Student: The target is an ASCH domain-containing protein from Candidatus Kentron sp. LFY: MRRISCHKTIDQVEIGTKTVTRRNGWKHARPGDLLLIVDKIRTRERVRGLAIVRVVKVTREPLLAITDEEVAREGFAGKSTEWFITMFTRDFVCTRDDMVTRVEWRYLWRSGKRKYEAKRVARRIGQFFEASTLQSMA

The starting nanobody is: QVQLVESGGGLVQAGDSLRLSCAASGRTISGFGMGWFRQAPGKERERVASISPDGDDTDYADSVKGRFTISRDNAKRTLYLQMNTLKPEDTAVYYCAARWGNSSFYWGQGTQVTVSS

Computed backbone of the complex, before any changes:
């Protein structure tokens, strides 16, 4: 199961209000993909598993095309598009004119406030959704 | 105002590991997003990995995901790229890059990585 970090939007993942993420990479993400949302990737000991999501849409679009509604769906309700673009270009070392991958998902499982180890979530919970994916593809 | 110097490149065989370092001077890097780029002969420079100023958000090109790990040590003013399971397709000059807000990119001079079969 592929992992994706949402460190700045942990709360929004926990309550399920974050439904999109933009990345420079992830060009090979496809609808039907199963993702594990994690809190950090730099933790030496453990990485918290926040949610399991299924990708429902993947598009390439200009970073500058982001709207206020989309900023809220990114988990930054109340922030401006200019704030988002500035944060994004700094964090991902890119320019305002870049094309980005927009990944949209639906939630299958969420940890809530409990702290679950990502490896355990992937093994114990993720396997049920991986089996469902194979049956849907058949 | 920041100068970047890469090191750790070299000639290795497929399957080997290398660790690249990027030393920064002139100012602290704690406010900078940082990344690794690479350019193979006859190809455009491509983004390999990026890391946010505090180190908590990373992103990778699909071709390196699972094999490469970006990290930073802001106290040492150093950016790292751990490259495992190297392939001939990873052969390139690797560049360190940094950005603060809407600034221009700061670039290192590059370090050559050559992976033979």

How does it sit?

Tutor: Numbering each chain sequentially, it covers the target's Arg90 to Thr95. The binder's Pro53 lies against Arg90 and Asp91, Ser50 against Phe92, and Phe105 across Val93, Cys94 and Thr95. Its CDR2 also reaches the target's His7 and Lys8. All structures and effects on binding here are a model's presumably reasonable guesses, not measurements.

Student: With that as the template, what does Gly33Asp in CDR1 do?

Tutor: It underperforms badly in silico. Gly33 grazes the target's Arg90 and Val93, and the mutant has no reliable pose. There may be too little room for a charged side chain.

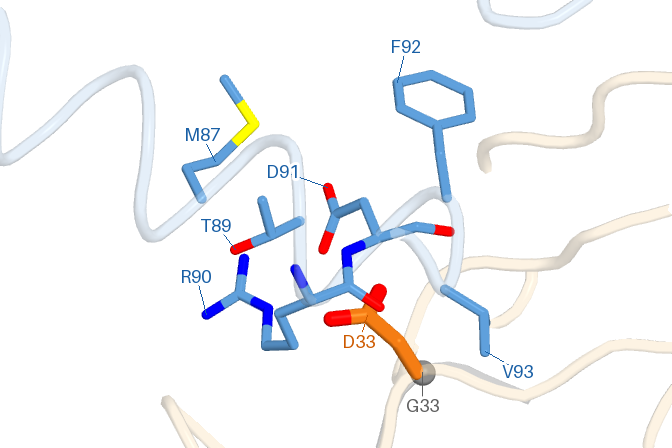
Gly33Asp on the template's pose near the target's Arg90 and Val93, with old side chains gray, new ones orange and target residues blue. These views use one predicted model apiece and draw its polar contacts as dashes; the description keeps to bonds found in a majority of the models.

Student: And Phe105Leu in CDR3?

Tutor: That mutant underperforms in silico, with no dependable placement. Leucine is still hydrophobic, but probably cannot cover the target's Val93, Cys94 and Thr95 as the broad ring does.

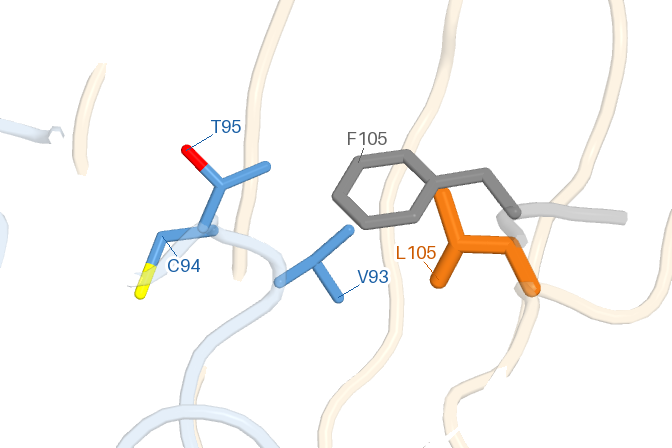
Phe105Leu beside the target's Val93, Cys94 and Thr95.

Student: What about Ser50Gly in CDR2?

Tutor: In silico it underperforms. Ser50 rests against the target's Phe92. Glycine removes that side chain and may loosen the backbone, which could explain why the pose becomes uncertain.

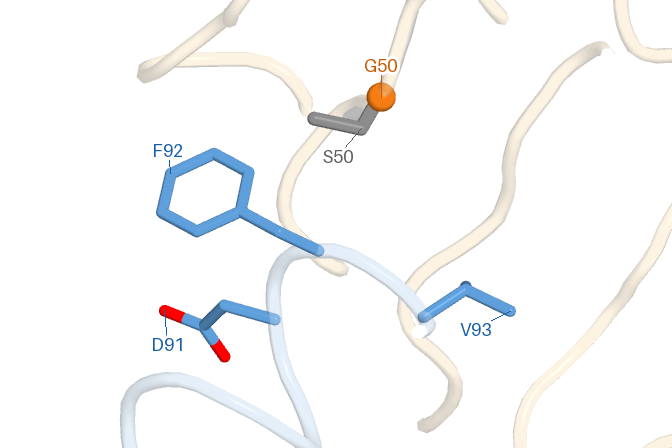
Ser50Gly near the target's Asp91, Phe92 and Val93.

Student: How does Thr58Ile in CDR2 fare?

Tutor: It outperforms the template in silico and replaces it. Threonine brushes the target's Arg23, Ile41 and Phe92, and isoleucine only Arg23, so contacts do not explain the gain.

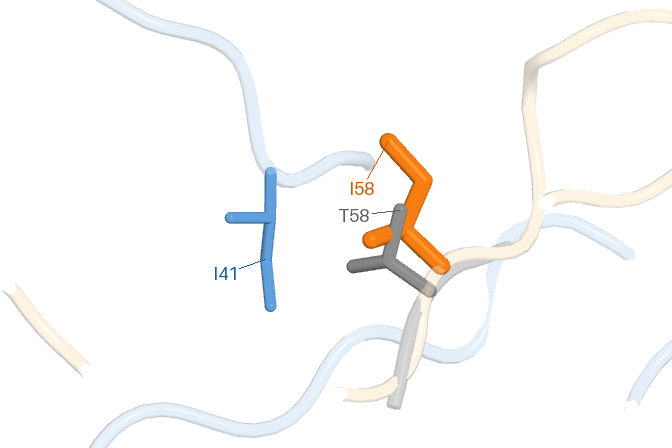
Thr58Ile with the target's Ile41.

Student: And Gly55Tyr, in the same loop?

Tutor: It underperforms by a wide margin in silico. Gly55 just reaches the target's Arg42, while the mutant cannot be placed reliably. The loop may need glycine's flexibility, or lack space for a ring.

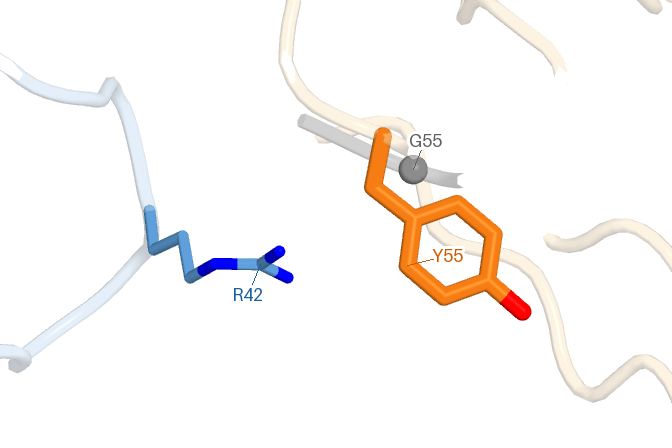
Gly55Tyr on the template's pose, near the target's Arg42.

Student: What happens with Ala97Asn, at the base of CDR3?

Tutor: This mutant heavily underperforms in silico. Alanine lightly touches the target's Val93, and asparagine leaves the pose unresolved. A larger, polar group presumably fits poorly beside that hydrophobic residue.

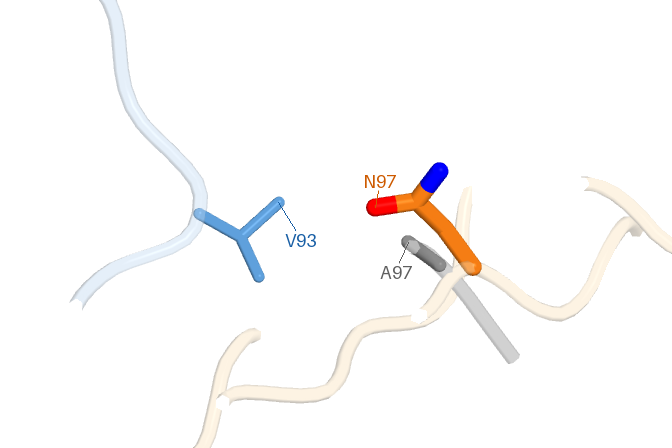
Ala97Asn beside the target's Val93.

Student: How about Asp56Met in CDR2?

Tutor: It greatly outperforms the template in silico and is carried forward. Aspartate lies against the target's His7, whereas methionine settles on Ser5, Lys40 and Val47, where a flexible, nonpolar chain plausibly fits well.

The pose shifts too. The binder's Phe32 now packs against the target's Arg90, Gly33 forms a backbone-to-backbone hydrogen bond with that arginine, and Ser50 hydrogen-bonds to the target's Asn24. In exchange, Ser50 leaves the target's Phe92, Ser52 leaves Asp91, and Asp57 loses its salt bridge to Lys8.

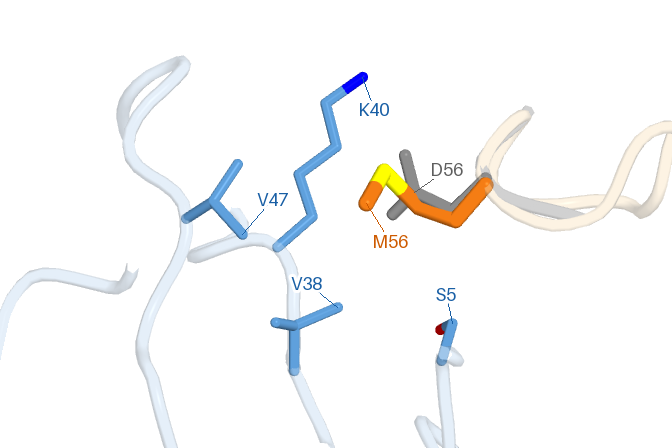
Asp56Met near the target's Ser5, Val38, Lys40 and Val47, with the old binder laid onto the new pose.

Student: What if Thr28Asp and Gly31Asn in CDR1 come together with the reversion Ile58Thr?

Tutor: The combination underperforms severely in silico. Binder positions 28 and 58 have no lasting target contact before or after. Gly31 grazes the target's Arg90 and Asp91, and Asn31 only Asp91. Elsewhere, the binder's Phe105 slips off Cys94 and Thr95, which may matter, but no single substitution can be blamed.

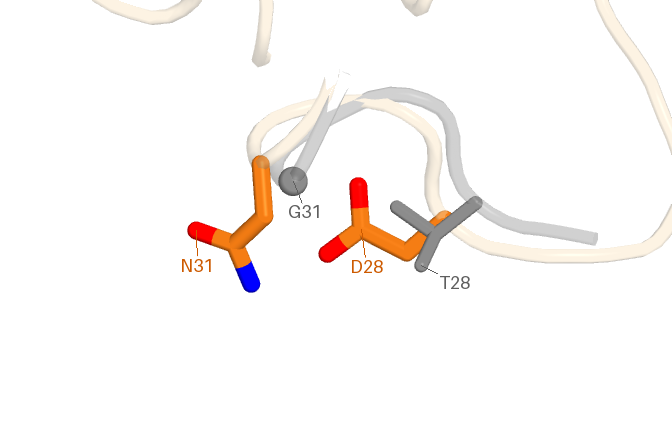
Gly31Asn and Thr28Asp, with no target residue close enough to draw.

Student: And Gly101Val in CDR3?

Tutor: It underperforms the template in silico. Valine turns a glancing touch on the target's Thr86 into real packing, but the pose shifts. The binder's Phe32 and Gly33 lose Arg90, and Ser50 trades Asn24 for Phe92. The local gain apparently costs more than it brings.

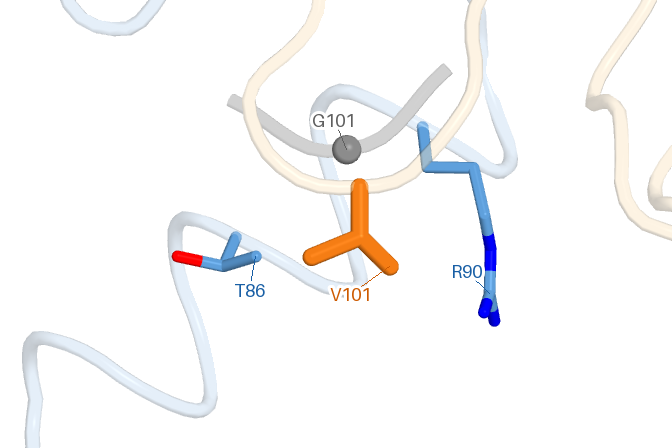
Gly101Val near the target's Thr86 and Arg90.

Student: What does Thr28Asp do alone?

Tutor: Alone, it underperforms in silico. Neither side chain holds a target contact, yet the pose shifts and those same links to the target's Arg90 and Asn24 disappear. An indirect effect on CDR1's shape is possible.

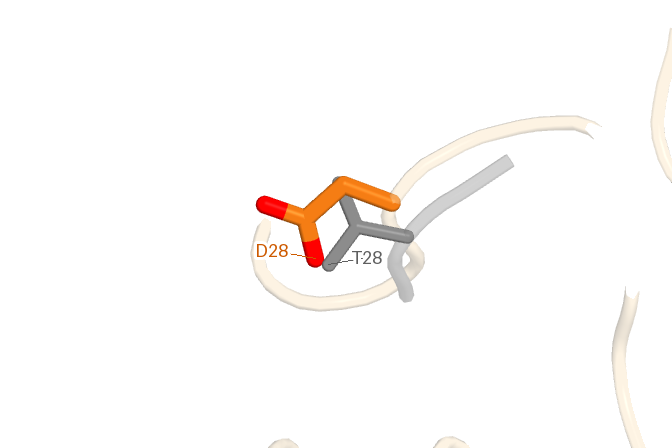
Thr28Asp with the old binder laid onto the new pose and no target residue close enough to draw.

Student: What about Asp54Ser in CDR2?

Tutor: In silico, the mutant underperforms. Aspartate hydrogen-bonds to the target's Ser5, while serine, perhaps too short, finds no stable partner. The binder moves, and Phe32 and Gly33 again let go of the target's Arg90.

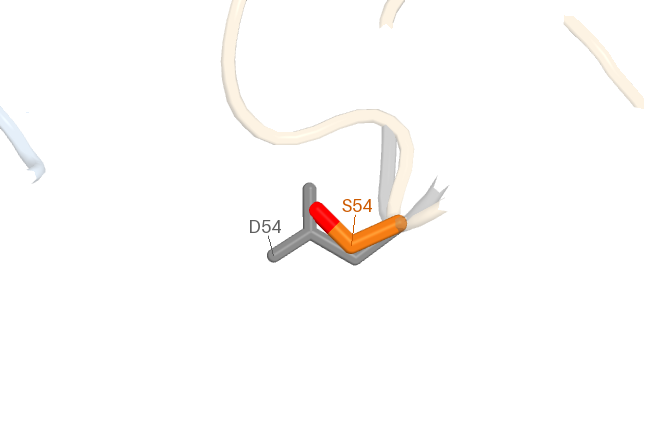
Asp54Ser with the old binder laid onto the new pose and no target residue close enough to draw.

Student: And its neighbor, with Pro53Phe?

Tutor: That underperforms sharply in silico, leaving no trustworthy pose. Proline sits against the target's Asp91 and restrains the loop. Phenylalanine gives up that restraint and probably crowds the site.

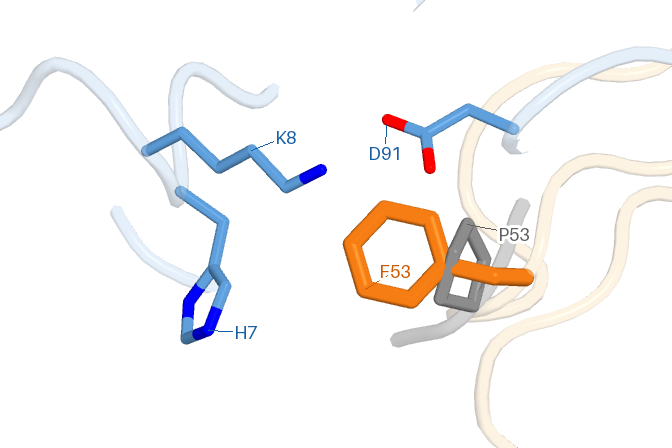
Pro53Phe near the target's His7, Lys8 and Asp91.

Student: How do Gly33Glu, Met56Leu and Phe105Tyr fare together?

Tutor: They strongly underperform in silico, and the nanobody docks differently. Glu33 hydrogen-bonds to the target's Trp26 instead of Arg90. Leu56 lies on Arg2, away from methionine's patch, and Tyr105 covers Phe92 and Val93 instead of Val93 to Thr95. The effects cannot be separated, though the result fits the idea that position 33 has little room.

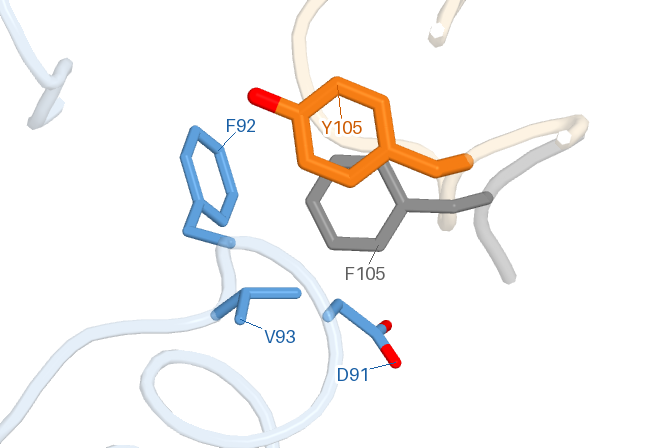
Phe105Tyr near the target's Asp91, Phe92 and Val93, with the old binder laid onto the new pose.

Student: What about Gly31Asn with Ala98Ile and Trp100Pro in CDR3?

Tutor: This mutant outperforms in silico and becomes the template. Where Gly31 only skims the target, Asn31 makes a backbone hydrogen bond with Arg90. Ile98 brushes the target's Val93, which alanine does not, and position 100 has no persistent contact either way. Proline might stiffen CDR3, but the credit belongs to the set, especially since Gly31Asn also appears in an underperforming mutant.

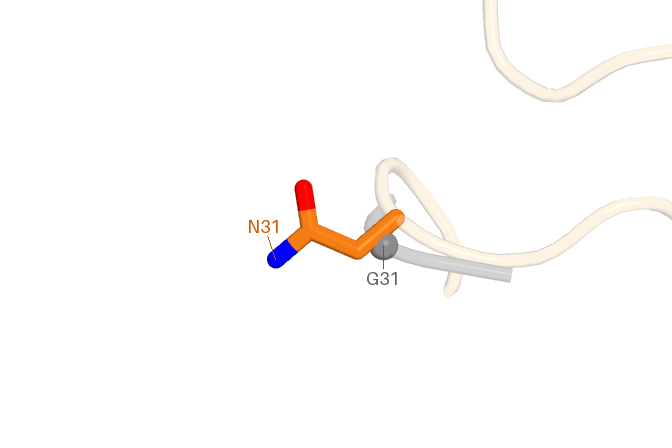
Gly31Asn, with no target residue close enough to draw.

Student: And Ser50Leu with Arg99Leu and Gly101Trp?

Tutor: In silico they underperform drastically, with no credible pose. Leucines cannot reproduce Ser50's side-chain hydrogen bonding, here to the target's Asn24, or Arg99's long polar reach across Thr89 and Thr95 to the Cys94 backbone. Tryptophan adds bulk where glycine skims the target's Thr86, Thr89 and Arg90. Any of these could be responsible.

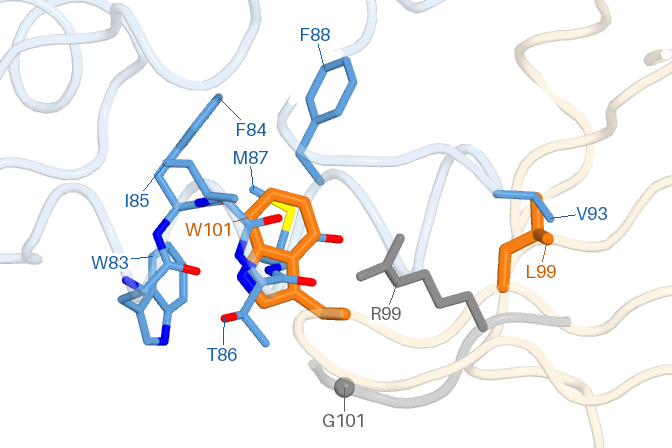
Gly101Trp and Arg99Leu on the template's pose, near the target's Trp83 to Phe88 and Val93.

Student: Which design is best overall?

Tutor: The one carrying Gly31Asn, Asp56Met, Thr58Ile, Ala98Ile and Trp100Pro, which far outperforms the start in silico: QVQLVESGGGLVQAGDSLRLSCAASGRTISNFGMGWFRQAPGKERERVASISPDGMDIDYADSVKGRFTISRDNAKRTLYLQMNTLKPEDTAVYYCAIRPGNSSFYWGQGTQVTVSS

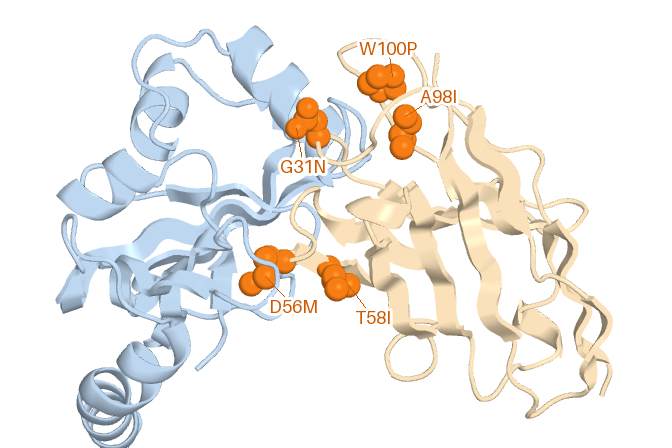
The final complex, target pale blue and binder pale orange, with side chains that differ from the start as orange spheres.

Student: So what does this target want from a binder?

Tutor: The predictions favor a grip on its Arg90 to Thr95 stretch. Binder positions 31 to 33 hold Arg90 through backbone hydrogen bonds and Phe32's ring. Val93 takes aromatic cover from Phe37 and Phe105, while the long, polar Arg47 and Arg99 reach the nearby target backbone, Arg47 also pairing with the target's Asp98.

In CDR2, they favor a flexible, nonpolar methionine at 56 against the target's Ser5 and Lys40, aspartate at 54 for Ser5, a small polar serine at 50 for Asn24, and proline at 53 against Asp91. The binder's Asp57 adds a salt bridge to the target's Arg23.

They disfavor enlarging the binder's Gly33, Gly55, Ala97 or Gly101, shrinking Phe105, and placing aspartate at 28. An added contact is not expected to strengthen binding if it costs the hold on the target's Arg90.